# Recognition of a Phenylalanine and Its Surrounding Sheet in NapD

A phenylalanine projected from a β-strand of the target, offering a binder a broad aromatic surface. The target was NapD from Planctomycetota, the chaperone that binds the NapA signal peptide, and its partner was a 76-residue minibinder. All structures and binding changes described here were predicted by a computational model, and none was observed experimentally.

Target sequence: MPISGLVITFDQTFDDVGETIAMLRSEPTIEIGARDEQQCAIVVDTPSKADDKKIYQWVQDLPGVASIQIAFVGFDDEAIADSSSTTDSAD

Starting binder sequence: SLSRKMQRAIKRYKKIAKKDGMSIKDLEKLIKVMEKDVKETGNKLLKQVLSIAKRRYRRTKHNPRMRFYINLSILQ

Predicted structure:
Amino acid sequence: MPISGLVITFDQTFDDVGETIAMLRSEPTIEIGARDEQQCAIVVDTPSKADDKKIYQWVQDLPGVASIQIAFVGFDDEAIADSSSTTDSAD
Amino acid sequence: SLSRKMQRAIKRYKKIAKKDGMSIKDLEKLIKVMEKDVKETGNKLLKQVLSIAKRRYRRTKHNPRMRFYINLSILQ
Repeated sequence: MPISGLVITFDQTFDDVGETIAMLRSEPTIEIGARDEQQCAIVVDTPSKADDKKIYQWVQDLPGVASIQIAFVGFDDEAIADSSSTTDSAD
Repeated sequence: SLSRKMQRAIKRYKKIAKKDGMSIKDLEKLIKVMEKDVKETGNKLLKQVLSIAKRRYRRTKHNPRMRFYINLSILQ
């Protein structure tokens, strides 16, 4: 169950940032954090990596989105140990 | 431009944010340090990152297996 933290940067010339924020707010997998005139922080919490990727692409395509920076990624340890891992401990 | 206070703050965060992943306790410590730095600097980007960290902590503090990776270069 991946949880991603993203910082969205809006195009400076884009007028409808409020409409794009409303679209983000309507998405149940997204929680909006702090924002200002140019940037908006969001948390994306989806049931799968595939869903996380779909949401990322959807956000990337929203009006006025110039870039997305990934600030955090969190994972339940069971799925990953990044190939080297210490997953061997208790359960 | 990046202030001297922020440069020192990022050094402190790097000590907490281990490259092999932060635990819940590491994240809690990071949040506390970031809160102080936001109050001192007013840095807007740090405030955004802090808001993300707090929401992640709230959602995951009950799962001791969670590992976190933070991209500190975003603050630079």

In the starting complex, the binder's third helix lay across the target's sheet, while its strand paired with the target strand bearing that phenylalanine, F72. Each design was made by mutating the parent, meaning the best binder up to that point.

## The third helix on the sheet

The first design carried I52->M. In the middle of the third helix, I52 had rested against target G5, A41, V43 and F72. The design scored below the parent and was dropped. It could not be placed reliably on the target, so a preference for compact, branched isoleucine over longer, flexible methionine was only an inference.

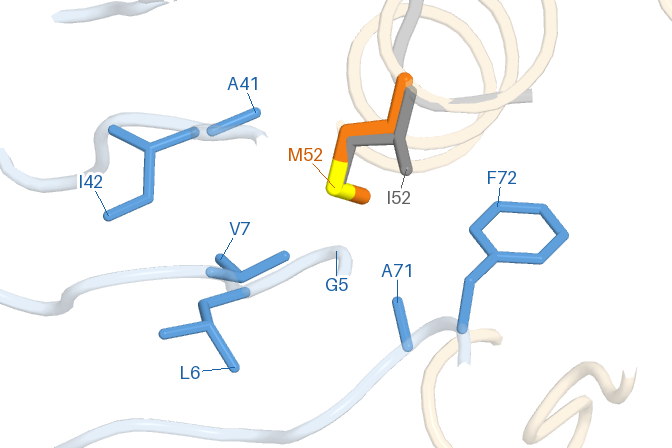
Binder I52->M near target G5, A41 and F72, with the old side chain in gray, the new one in orange and target residues in blue. In every panel, a dashed line is a polar contact in that particular model; the discussion ignores those that don't recur across predictions.

One turn earlier, Q48->I replaced a glutamine that touched target A34, Q39 and A41 and hydrogen-bonded to the Q39 backbone. The mutation was predicted to stabilize the complex greatly, and this design became the parent. Isoleucine gave up the hydrogen bond, kept all three neighbors and added target V7 and R35. Covering this largely nonpolar patch was probably worth more than the polar bond.

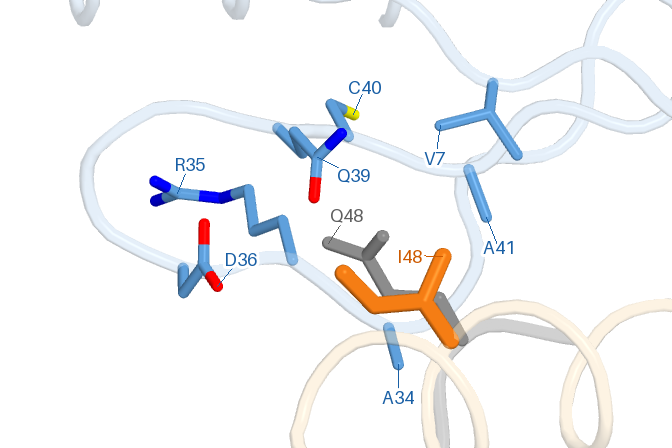
Binder Q48->I among target V7, A34, R35, Q39 and A41.

## The paired strand and its flanks

Y69->K + I74->M altered the binder's strand and the loop after it. Y69 had paired its backbone with target V73 and leaned on F75, while I74 touched target Q69 and A71. The design was superior by the score, and both mutations were carried forward. Lysine preserved the tyrosine's contacts, methionine additionally reached target V7, and binder R67 settled against target F75. Methionine's reach may have supplied the gain, but neither mutation was tested alone.

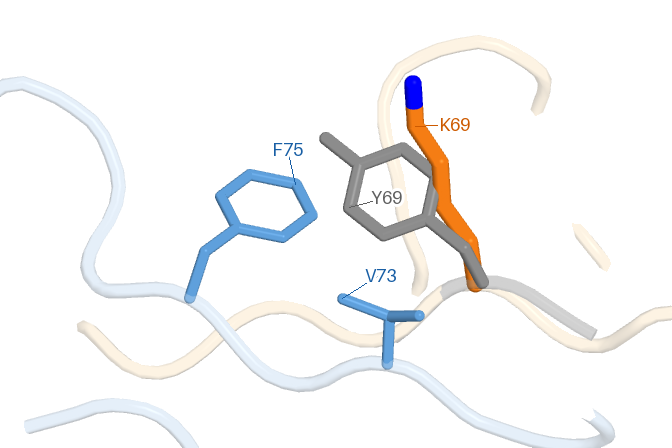
Binder Y69->K beside target V73 and F75.

Within the strand, M66->G + K69->F replaced a methionine lying along target G74, F75 and D76 and the lysine beside target V73 and F75. This design scored far below the parent, and no dependable binding arrangement emerged. Glycine removes side-chain packing and tends to loosen strands, which offered a plausible cause, although the phenylalanine could also have contributed.

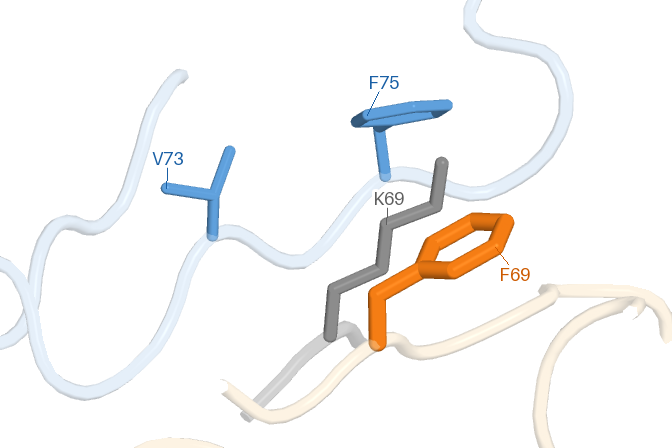
Binder K69->F beside target V73 and F75.

## The helix between the ring and the acidic rim

V49->I enlarged a residue of the third helix that had no persistent contact with the target. The design scored about level with the parent, which was retained. Isoleucine likewise found no lasting partner, suggesting that the extra carbon added little to the interface. Elsewhere, binder R65 formed a salt bridge with target D76.

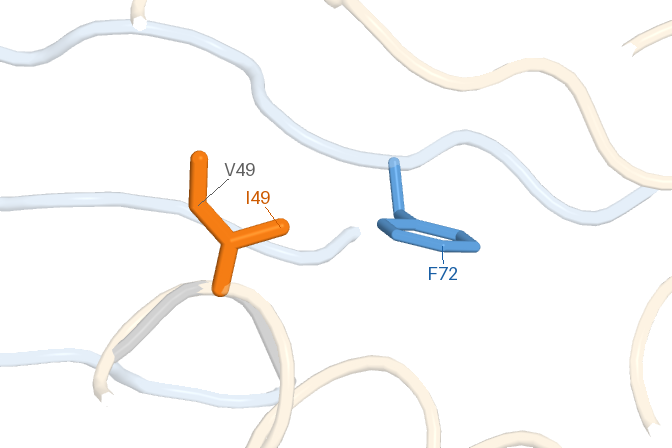
Binder V49->I shown with target F72.

R55->N + R67->D replaced two arginines. On the helix, R55 had lain against target E31, G33 and V43, forming a salt bridge with E31 and a hydrogen bond to the I32 backbone. On the strand, R67 had paired with and rested on target F75. The combination was expected to hurt badly.

N55 touched target V43 and hydrogen-bonded to E31, which gained a salt bridge from binder R58. D67, however, lost hold of the target, and neighboring binder residues lost contacts with target D76 and D77. Aspartate, a poor strand former, may have been repelled by that acidic stretch, but its effect was not isolated.

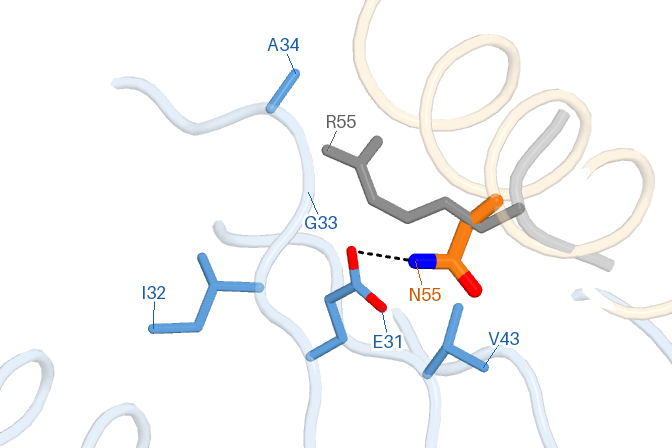
Binder R55->N near target E31, I32, G33 and V43.

## Along the strand edge and around target F72

R65->E reversed the charge of a loop residue whose backbone bonded to that of target D77. The design was far inferior by the score. The backbone bond survived, although distant binder I48 lost touch with target R35 and Q39. Repulsion between the new carboxylate and target D76 and D77 was a reasonable explanation.

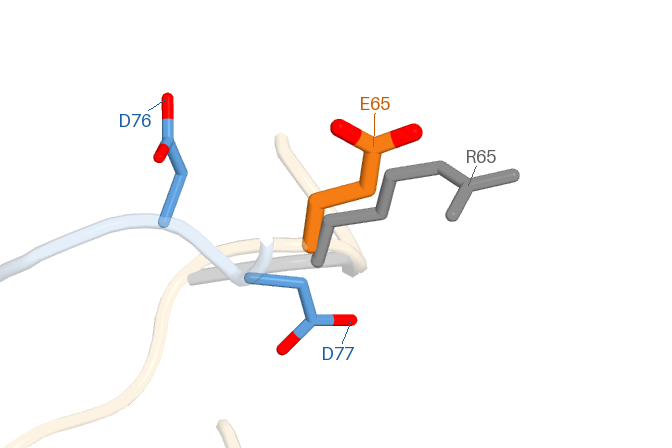
Binder R65->E near target D76 and D77, with the parent superimposed on the new pose.

At the strand's other end, N71->M replaced an asparagine that hydrogen-bonded to the backbone of target I70 and both paired with and touched target A71. The mutation was predicted to destabilize the complex severely, and the binder's placement became uncertain. Methionine's side chain cannot offer the hydrogen bonds of an amide, so it may have left the target's strand edge unsatisfied.

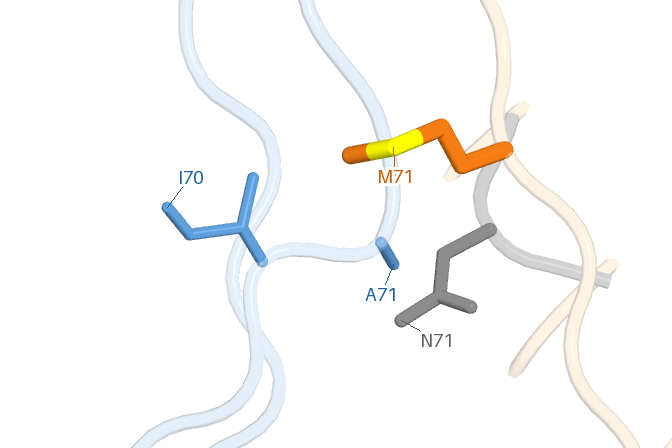
Binder N71->M near target I70 and A71, with the variant superimposed on the parent's pose.

In the second helix, L27->R changed a leucine that sat against target F72. The design scored far below the parent and yielded no trustworthy model of the complex. A charged group was probably costly to bury among the nonpolar side chains around the ring, and it may also have disturbed the binder's own fold.

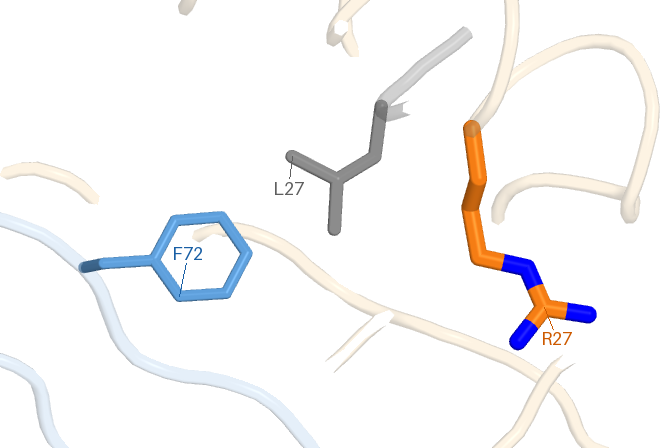
Binder L27->R shown with target F72.

R65->F returned to the loop arginine whose backbone bonded to target D77. This mutation was expected to hurt greatly. Phenylalanine only grazed target F75, D76 and D77, and the backbone bond was gone. Since both an acidic and an aromatic replacement fared poorly, the position appeared to favor a positive charge beside the target's aspartates.

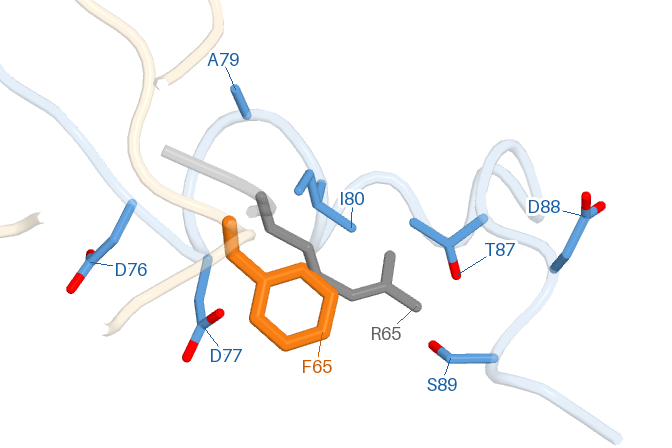
Binder R65->F with target D76, D77, A79 and I80.

F68->L exchanged an aromatic strand residue, in contact with target F72 and G74, for a smaller aliphatic one. By the score, the design was far inferior to the parent. Its position on the target was unresolved, but the result suggested that hydrophobicity alone was insufficient and that the ring's size or flat shape mattered.

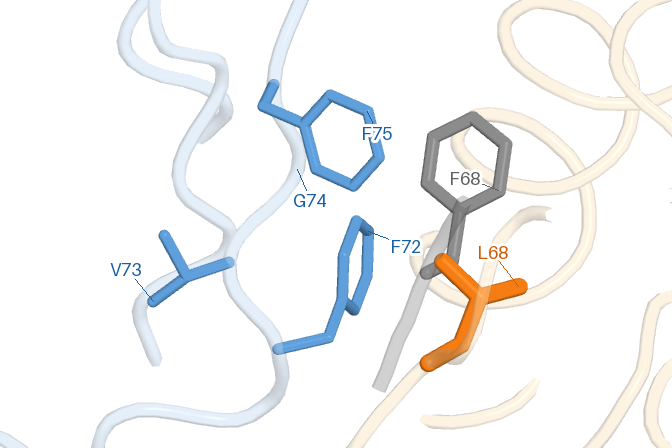
Binder F68->L along target F72, V73, G74 and F75.

Two residues along, I70->L swapped another binder neighbor of target F72 for its isomer. The design scored below the parent. Leucine still touched the ring, binder L30 joined it, and binder R65 bridged to target D76, so the contacts did not explain the decline. Isoleucine's greater preference for strands was one possibility.

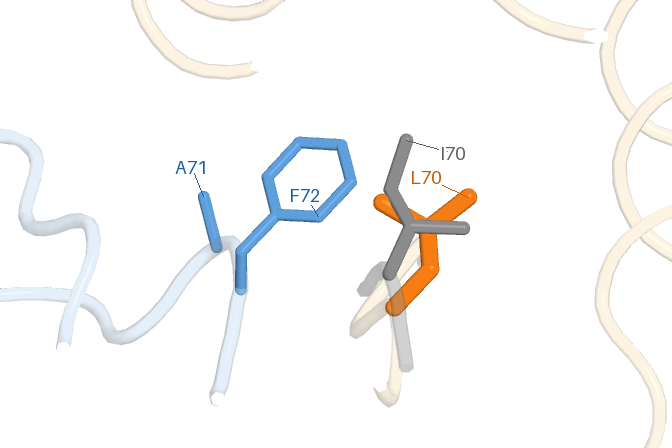
Binder I70->L beside target A71 and F72.

## The helix face over target G33 and V43

S51->V replaced a small helix residue that fitted against target G33 and A34 and hydrogen-bonded to the A34 backbone. The change was predicted to be strongly destabilizing, and no bound arrangement could be trusted. Valine lacks a hydroxyl and is bulkier, so it probably sacrificed the bond while crowding a close approach between helix and sheet.

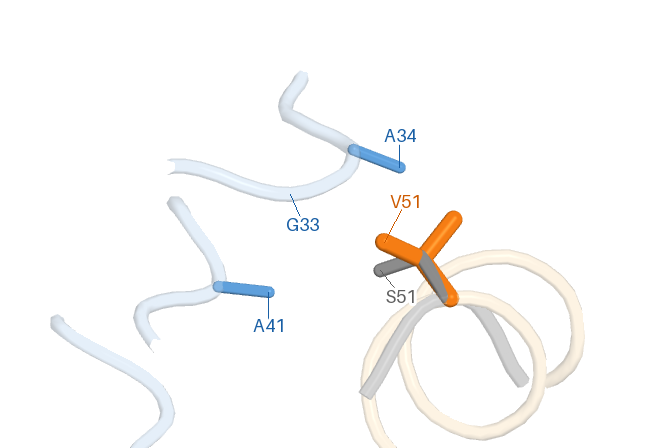
Binder S51->V near target G33, A34 and A41, with the variant superimposed on the parent's pose.

R55->I removed the arginine that touched target E31, G33 and V43, bridged to E31 and bonded to the I32 backbone. The design scored above the parent and took its place. Isoleucine stayed against target E31 and V43, while binder R58 took over the salt bridge. Binder I52 gained target L6, although binder I48 and F68 lost target R35 and G74, respectively.

A nonpolar side chain seemed to suit the V43 surface when a neighbor could supply the charge. Arginine was therefore dispensable here, and its removal alone was unlikely to explain the result of R55->N + R67->D.

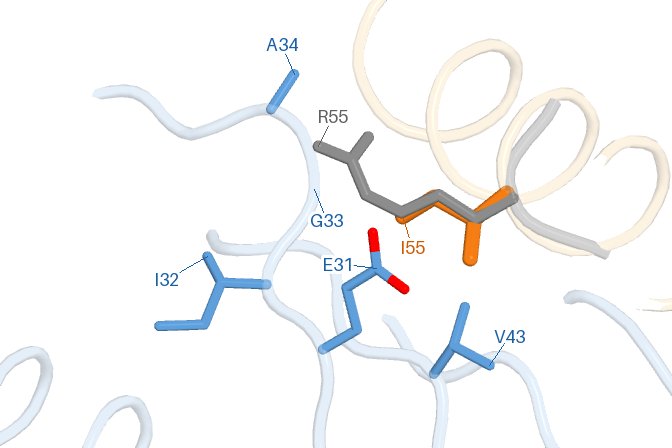
Binder R55->I near target E31, I32, G33 and V43.

Next door, R56->L replaced an arginine lying on target I3 and V43 without a salt bridge to the target. The mutation was expected to help and was carried forward. Leucine kept both contacts and reached target F72. Binder L30 and V49 also met the ring as L27 left it, and binder R59 touched target I3. Leucine presumably matched these nonpolar surroundings better than a charged residue had.

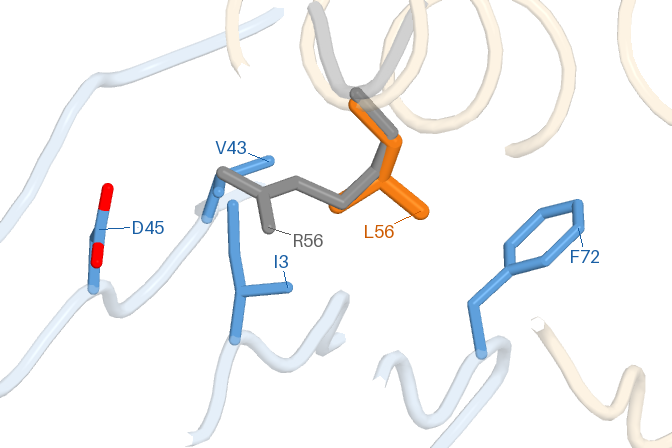
Binder R56->L among target I3, V43, D45 and F72.

## The nonpolar center and its borders

M66->Q + I70->M altered two binder strand residues, the first lying along target G74, F75 and D76 and the second against target F72. The pair was predicted to make little difference, and the parent stayed. Glutamine traded its predecessor's packing for a hydrogen bond to the target F75 backbone, M70 kept the ring contact, and binder R67 bridged to target D77. The polar gains may have offset the lost packing.

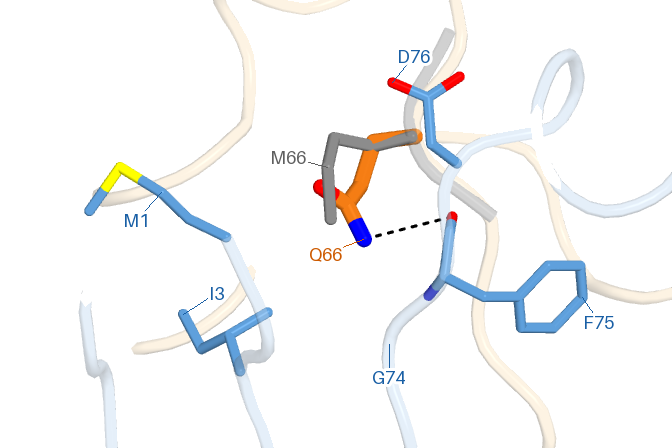
Binder M66->Q near target G74, F75 and D76.

Early in the third helix, K44->M changed a lysine that only brushed target D36. The score was essentially unchanged, and the mutation was not kept. Methionine settled against D36, and binder I48 regained target R35. Such peripheral contacts probably buried too little nonpolar surface to matter.

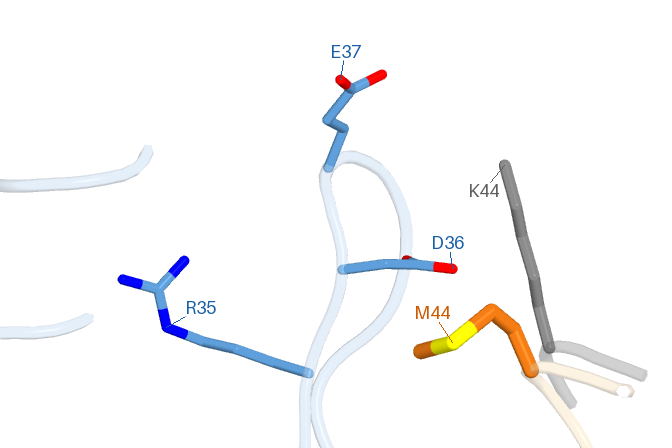
Binder K44->M beside target R35, D36 and E37.

L56->K + I70->K put lysines at two binder positions that touched target F72, with L56 also covering target I3 and V43. The design scored far below the parent. K56 kept those neighbors, added target V73 and bonded to the I3 backbone, whereas K70 scarcely reached target A71 and F72. Binder M66 also lost target D76. Burying charge near the ring likely outweighed the added contacts, though the cost could not be assigned to either lysine.

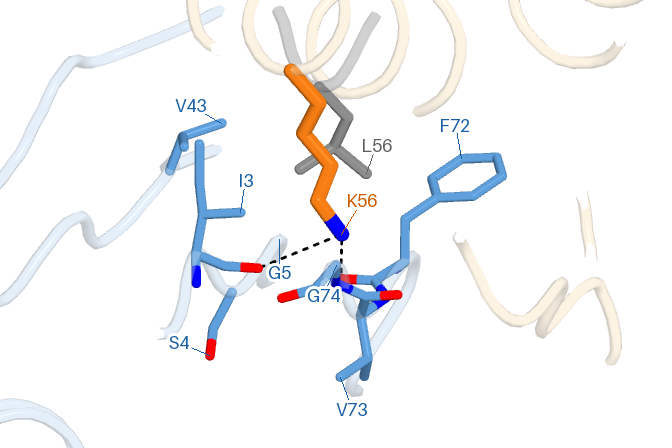
Binder L56->K among target I3, V43, F72 and V73.

M22->E + R59->M changed a loop methionine that skimmed target F72 and a helix arginine that touched target I3 and bridged to E31 and D45. The design scored on a par with the parent and was not adopted. E22 made no lasting contact, and M59 lay on target I3 and D45 without the bridges. Binder L27 and L72 met target F72, while binder N71 and M74 lost some contacts. The bridges appeared dispensable in this combination, although opposing effects may have canceled.

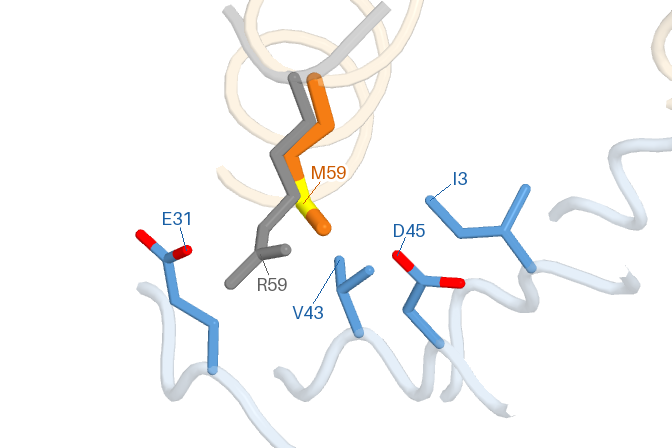
Binder R59->M among target I3, E31, V43 and D45.

## The interface as a whole

The best design was the one produced by R56->L. It carried Q48->I + R55->I + R56->L + Y69->K + I74->M, scored far above the starting binder and had a confidently predicted interface.

Final binder sequence: SLSRKMQRAIKRYKKIAKKDGMSIKDLEKLIKVMEKDVKETGNKLLKIVLSIAKILYRRTKHNPRMRFKINLSMLQ

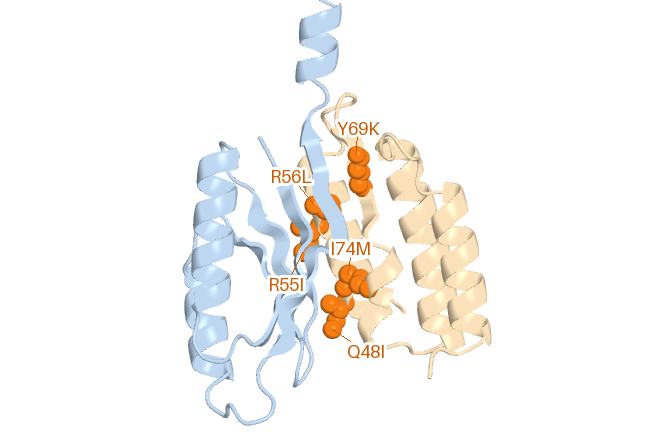
The final complex, with the target in pale blue, the binder in pale orange and side chains that differ from the start as orange spheres.

The predictions favored a nonpolar helix face on the NapD sheet. Binder I48 covered target V7, A34 and A41, binder I55 and L56 covered target V43, and isoleucine was preferred to methionine at binder position 52. Serine, small and able to bond to the target A34 backbone, was preferred to valine at position 51. Around target F72, the favored binder side chains were uncharged and particular in shape, notably L56, aromatic F68 and branched I70.

The predictions also favored a binder strand paired with target A71, V73 and F75, with hydrogen-bonding N71 at one end and positive R65 near the target's aspartates at the other. Binder K69 and M74 were favored as a pair, while positions 22, 44, 49 and 59 tolerated the changes tried. The features to avoid were charge around target F72, loss of the arginine at binder position 65, and nonpolar replacements for binder S51 or N71. On the weaker evidence of paired mutations, glycine or aspartate in the binder's strand was also expected to hurt.